# Shaping a nanobody interface on a TUDOR domain protein

The surface covered by this nanobody consists mostly of strands, with short loops at its edges. It is rich in charged side chains, with a few nonpolar ones among them, and belongs to the hypervirulence associated protein TUDOR domain-containing protein of Saccharomonospora xinjiangensis.

Target: MTEFKKGDRVRWDAGNQSSVGTVEEKITSETRAAGRTVRASEEHPQYLVRSEKTGRTAVHHPDKLHKAD

Starting nanobody: DVQLVESGGGSVQAGGSLRLSCAASGRTSSIFSMAWFRQAPGKEREFVVAIARSSGVASYADSVKGRFTISVDNAKDTVYLQMNSLKPEDTAVYYCAAELRGYSRDGGFDYWGLGTQVTVSS

The two are predicted to dock like this:
Amino acid sequence: MTEFKKGDRVRWDAGNQSSVGTVEEKITSETRAAGRTVRASEEHPQYLVRSEKTGRTAVHHPDKLHKAD
Amino acid sequence: DVQLVESGGGSVQAGGSLRLSCAASGRTSSIFSMAWFRQAPGKEREFVVAIARSSGVASYADSVKGRFTISVDNAKDTVYLQMNSLKPEDTAVYYCAAELRGYSRDGGFDYWGLGTQVTVSS
Repeated sequence: MTEFKKGDRVRWDAGNQSSVGTVEEKITSETRAAGRTVRASEEHPQYLVRSEKTGRTAVHHPDKLHKAD
Repeated sequence: DVQLVESGGGSVQAGGSLRLSCAASGRTSSIFSMAWFRQAPGKEREFVVAIARSSGVASYADSVKGRFTISVDNAKDTVYLQMNSLKPEDTAVYYCAAELRGYSRDGGFDYWGLGTQVTVSS
């Protein structure tokens, strides 16, 4: 299972475009992030990321993220 | 509600430096992150940098990496933007923005300042 740390630079796909950004938080419990309720757990963590192009956040499962440096 | 007031803008020659400040007031304990955006005449507003308050993680737009540094003074609810090696392309109105956890529907920023002008002449 791929694991990321806060501050990691990562890449992900959004529609037809590739996005690059920074991991801001590992989410391991139910919480509010990126305008929604995120249902994560220690077993199934999710990651809050911020696009370096738009400054917007999104939450993704680790299998959608790839290291970018 | 949150109010954001920018200061520190001005005119400088290319290669120079400026330091912007953004003081937050009101319901500041709810702020998750603070950011700087900029808008030049005839262009869309663009992201410059954000900092998450709890983690201290900063995210920089590629065009300013290595030249701009964000910092935060949580005791004063103020963020600073140190802008070094300024270029004419950095000329814009710089806006401070704040994001409250759980309020934004699209992961964007909920509160905005009125902006401060930065002008870089060659």

Numbering runs sequentially along each chain rather than by an antibody scheme, and residues belong to the binder unless assigned to the target. All three CDR loops meet target R50, while framework F47 rests on target residues 52 to 55. Structures and outcomes alike are computed, not measured by experiment. Each variant is built from and compared with the best design so far, called the template.

## 1. E99Q + Y103R

This CDR3 pair is predicted to improve binding and becomes the template. E99 forms a salt bridge with target R50, whereas neutral Q99 hydrogen-bonds to both target R50 and T57. Y103 has no stable contact, and R103 only grazes target G35. Nearby, R101 gains packing against target A33. An amide that both donates and accepts hydrogen bonds may suit position 99, though neither replacement is tested alone.

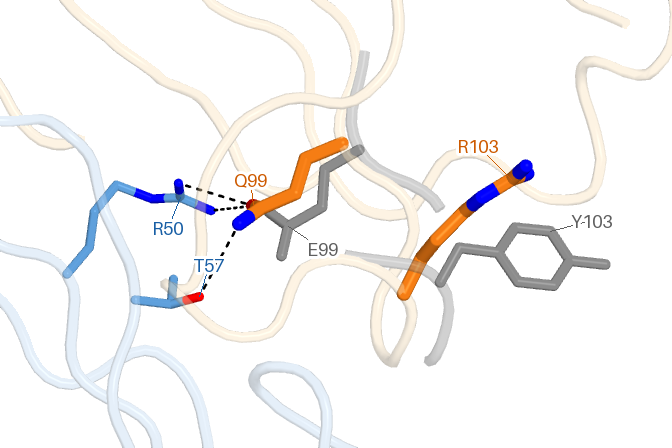
E99Q + Y103R with target R50 and T57, showing old side chains in gray, new ones in orange and target residues in blue. The close-ups each come from a single predicted structure, whose polar contacts are dashed; the text follows the consensus of the predictions, so the two can differ.

## 2. A58M + R101L

The variant scores level with the template, which is kept. Either residue at 58 merely brushes target T22. L101 gives up arginine's salt bridge to target E25 and hydrogen bonds to the target backbone at R32 and A34, but lies against target A33 and L48. F32 also gains contact with target E25, so packing may offset the lost polar bonds.

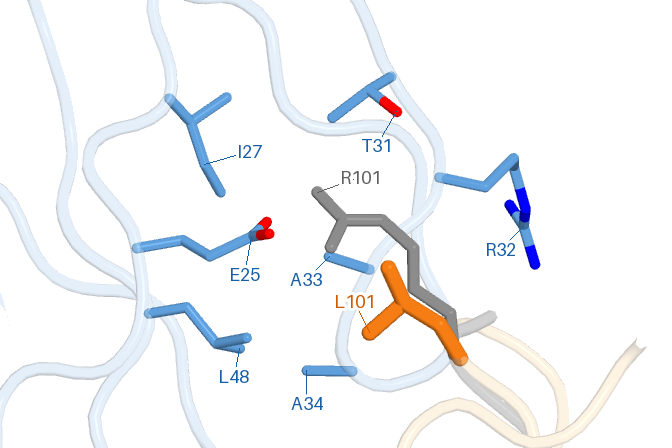
R101L among target E25, R32, A33, A34 and L48.

## 3. S59T + R101L

Predicted affinity increases, and both replacements are carried forward. L101 makes the same trade as before. In CDR2, T59 keeps serine's hydrogen bond to target T22 and contact with target R50, and adds packing against target T22 and E52. Comparison with variant 2 points to threonine's extra methyl group, although that variant also carried A58M.

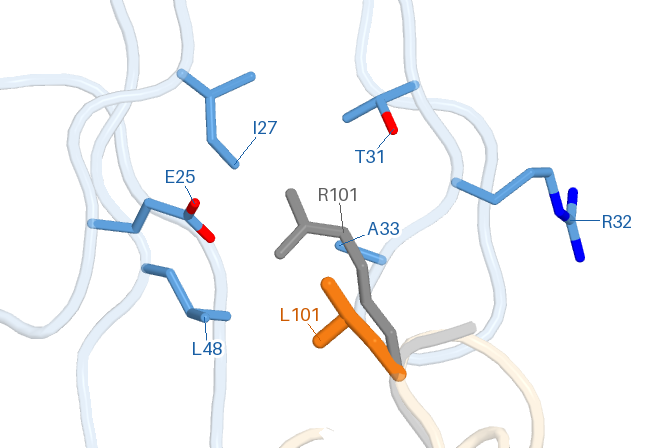
R101L beside target E25, A33 and L48.

## 4. S33D + G102D

This combination underperforms in silico. D33 turns a hydrogen bond with target R50 into a salt bridge, but brings negative charge close to target E24. D102 loses glycine's faint contacts with target residues 32 to 35, and F32 leaves target L48. A new salt bridge need not pay off when a like charge lies next door.

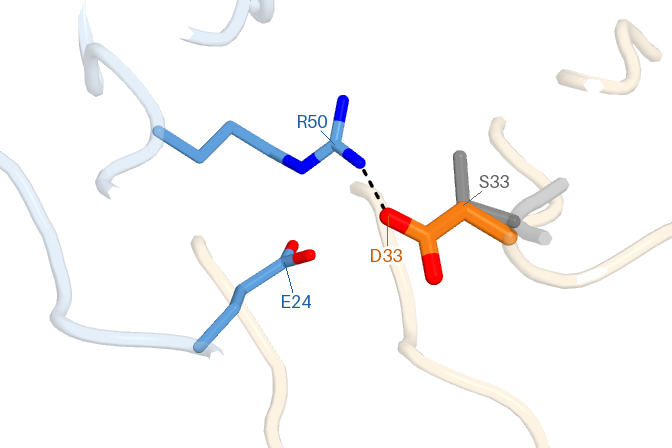
S33D with target E24 and R50.

## 5. A52V + T59S

The pair is predicted to be tolerated, without displacing the template. V52 in CDR2 packs against target E24, which alanine hardly reaches. S59 shifts its hydrogen bond from target T22 to E24 and loses packing with target T22 and E52. A gain and a loss may cancel.

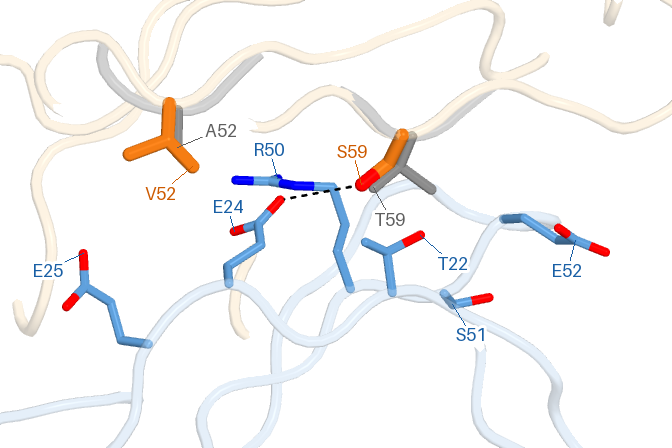
A52V + T59S near target T22, E24, R50 and E52.

## 6. V57R + T59S

This variant scores far below the template. No reliable complex is modelled, so its contacts are unknown. V57 lies against target K6, where an arginine could meet charge repulsion. Since T59S is tolerated alongside A52V, V57R is the likelier cause.

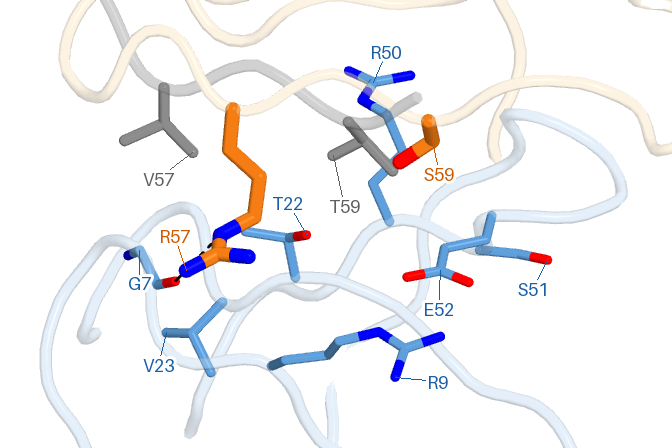
V57R + T59S with target R9, T22, R50 and E52.

## 7. S104A + G107R

Together these are predicted to impair binding. A104 lacks serine's main-chain hydrogen bond to target G35. R107 keeps one of glycine's two hydrogen bonds to target T57 and packs against target A34 and T57, but places positive charge near target R56. Lost bonds and repulsion plausibly outweigh the added packing.

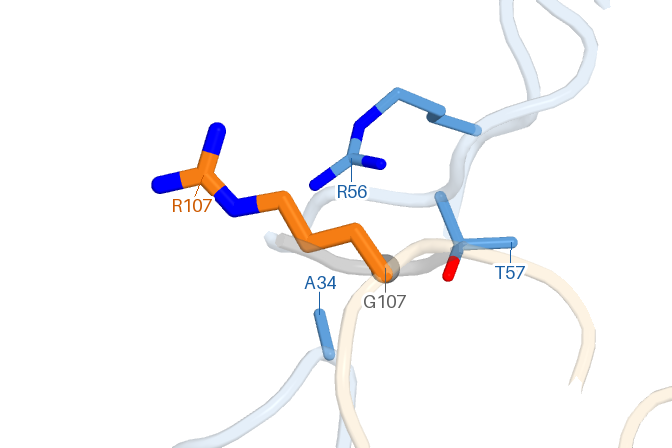
G107R beside target A34, R56 and T57.

## 8. L101F + F109L

Predicted affinity decreases sharply. Leucine's packing against target A33 and L48 disappears, and F101 finds no lasting partner. Position 109 has only marginal contacts before and after. The rigid ring may fit poorly at 101, or F109 may help support CDR3.

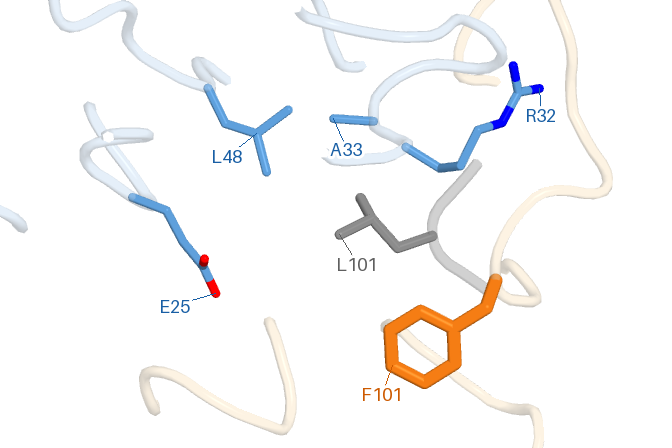
L101F with target E25, R32, A33 and L48.

## 9. F32M + R105F

Predicted binding is essentially unchanged, and the template stays. M32 takes over phenylalanine's packing against target L48, while F105 skims target A34 and G35 just as arginine does. The chemistry changes considerably, but the contacts persist.

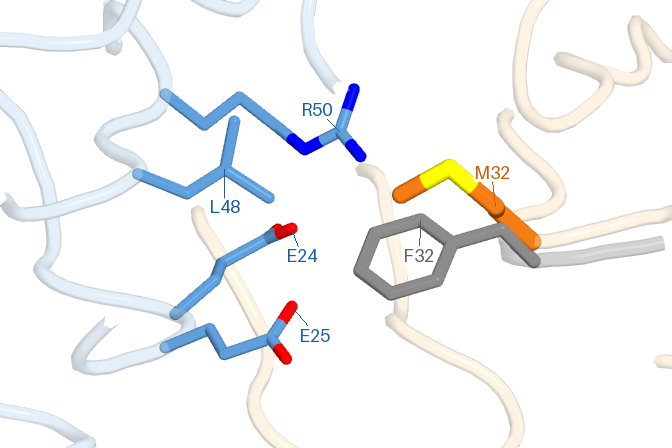
F32M near target E24, E25, L48 and R50.

## 10. T59P + G108I

These replacements are predicted to be severely damaging. The model cannot place the binder with confidence. Proline lacks the hydroxyl that T59 can offer target T22 and also constrains the backbone. Isoleucine adds bulk where G108 just reaches target R56. Either could disturb the fit.

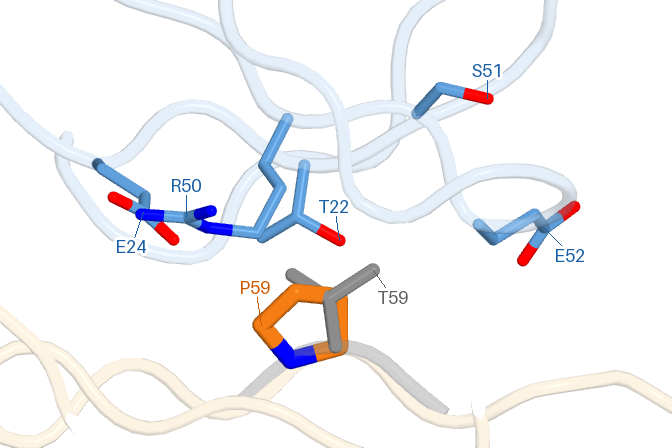
T59P with target T22, R50 and E52.

## 11. F32M + G102P

The variant scores about the same as the template and is not retained. This time M32 loses target L48, and P102 loses glycine's light contacts. Meanwhile R103 gains a main-chain hydrogen bond to target G35 and settles against target L48, suggesting that CDR3 rearranges to compensate.

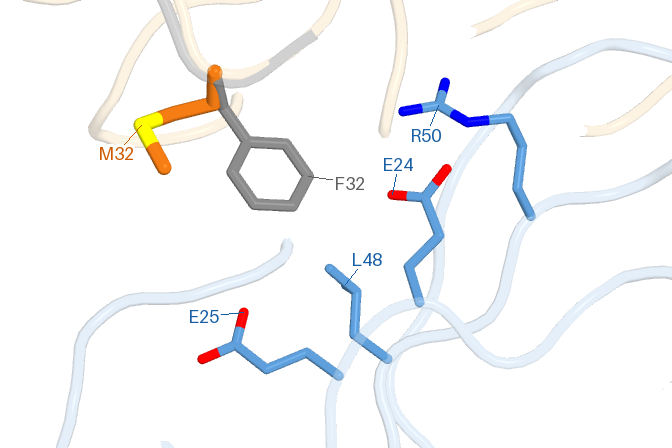
F32M beside target E25, L48 and R50.

## 12. T59G + G107I

This pair underperforms by a wide margin in silico. G59 loses threonine's hydrogen bond and packing, leaving a trace of contact with target T22. I107 packs against target A34 and T57 but, like R107, retains only one hydrogen bond to the latter. The added bulk apparently cannot make up for these losses.

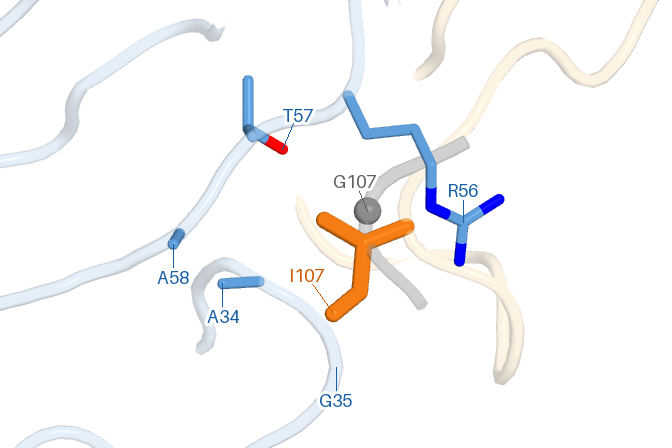
G107I among target A34, G35, R56 and T57.

## 13. F32K + T59S

Predicted affinity decreases. K32 does not replace phenylalanine's contact with target L48, a nonpolar partner ill suited to a charged group. S59 holds on to target R50 but loses target T22 and E52. Both sites give something up, so neither alone can be blamed.

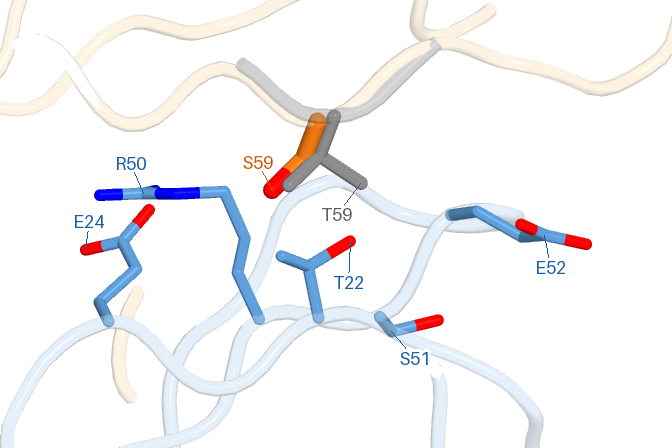
T59S with target T22, R50 and E52.

## 14. A58W + G102I

The combination is predicted to impair binding greatly. W58 still only grazes target T22, and I102 has no stable contact. However, the unchanged T59 loses its packing against target T22 and R50. Bulky replacements may therefore do harm indirectly, by shifting other residues out of place.

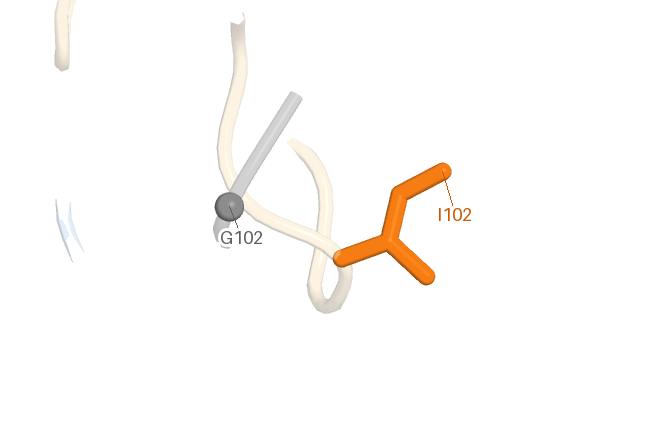
G102I with the old binder laid onto the new pose and no target residue near enough to draw.

## 15. A52L + G108I

This variant scores below the template. L52 gains packing against target E24, and I108 touches target R56 as lightly as glycine does. The contacts do not explain the decline. Leucine may be too large, or CDR3 may need glycine's flexibility.

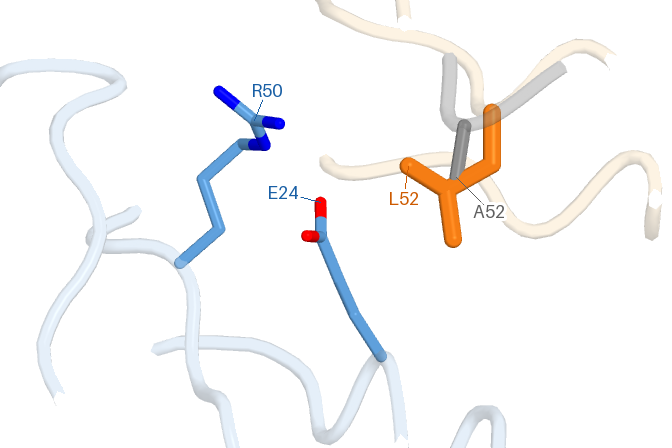
A52L beside target E24 and R50.

## 16. S33N + D106F

Predicted affinity falls steeply. No dependable binding geometry emerges. In the template, S33 hydrogen-bonds to target R50 and D106 forms a salt bridge with target R56. Phenylalanine cannot maintain that charge pair, and the longer asparagine may not reproduce serine's bond.

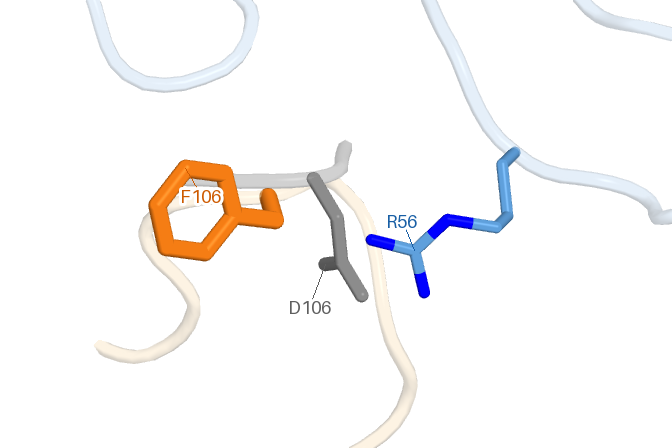
D106F with target R56.

## 17. A50D + S104F

The pair is predicted to be strongly damaging. Its position on the target is uncertain. A50 packs against target R50, so aspartate might seem complementary, but burying a carboxylate is costly without good bonding geometry. F104 could also disrupt the main-chain bond between S104 and target G35.

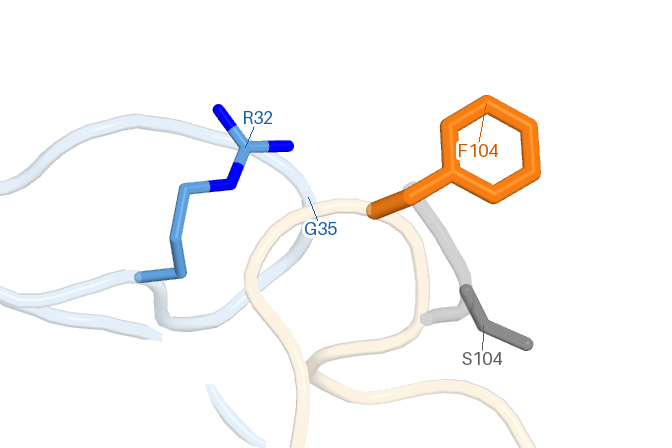
S104F near target R32 and G35, with the variant laid onto the template's pose.

## 18. A52V + L101R

This variant outperforms the template in silico and replaces it. V52 again adds packing against target E24, now with T59 in place. R101 gives up leucine's contact with target L48, keeps target A33, and recovers the salt bridge to target E25 and hydrogen bonds to the backbone of target R32 and A34. Variant 2 hints that arginine and leucine are comparable here, which would favor valine as the cause, but neither replacement is isolated.

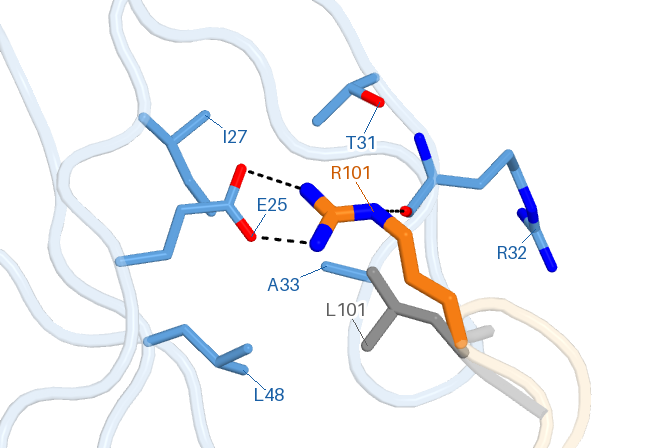
L101R among target E25, R32, A33 and L48.

## 19. F32R + T59L

These replacements score far below the new template. The modelled complex is too uncertain to assign contacts. R32 introduces charge where phenylalanine meets target L48, and L59 puts a larger, nonpolar side chain where threonine hydrogen-bonds to target T22. Both may contribute.

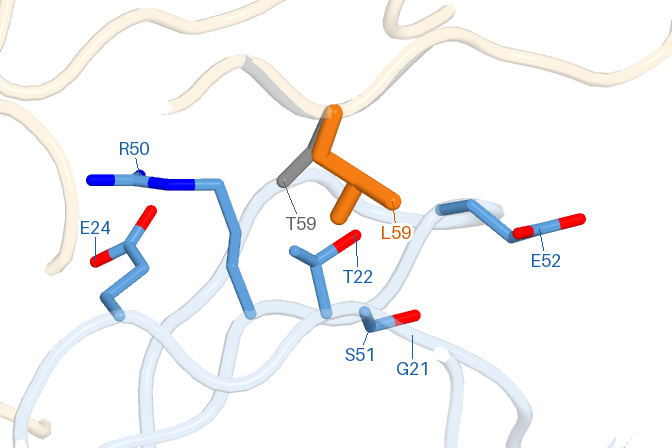
T59L near target T22, R50 and E52, with the variant laid onto the template's pose.

## The resulting design

Variant 18 is the best overall, scoring far above the start with a confidently predicted interface. It carries A52V + S59T + E99Q + Y103R, with position 101 back at its original arginine.

Final nanobody: DVQLVESGGGSVQAGGSLRLSCAASGRTSSIFSMAWFRQAPGKEREFVVAIVRSSGVATYADSVKGRFTISVDNAKDTVYLQMNSLKPEDTAVYYCAAQLRGRSRDGGFDYWGLGTQVTVSS

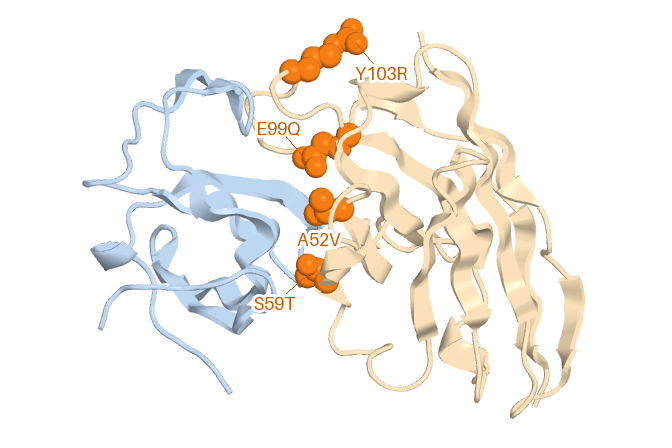
The final complex, with the target pale blue, the binder pale orange and side chains that differ from the start as orange spheres.

## What this target wants

The predictions favor compact or neutral polar side chains around target R50: S33 and Q99 for hydrogen bonds, A50 for packing, and T59, which also packs against and bonds to target T22. Modest nonpolar groups, V52 and V57, cover target E24 and K6. F32 meets target L48, where methionine appears tolerable, and F47 covers target residues 52 to 55.

In CDR3, they favor R101 opposite target E25, with leucine a plausible packing alternative, and acidic D106 opposite target R56. Small residues at 104 and 107 accompany backbone bonds to target G35 and T57.

Because replacements come in pairs, the cautions are inferences. The predictions disfavor acids at 33 and 50, positive charge at 32, 57 and 107, loss of the hydroxyl at 59, phenylalanine at 101, 104 or 106, and bulky replacements for G107 and G108.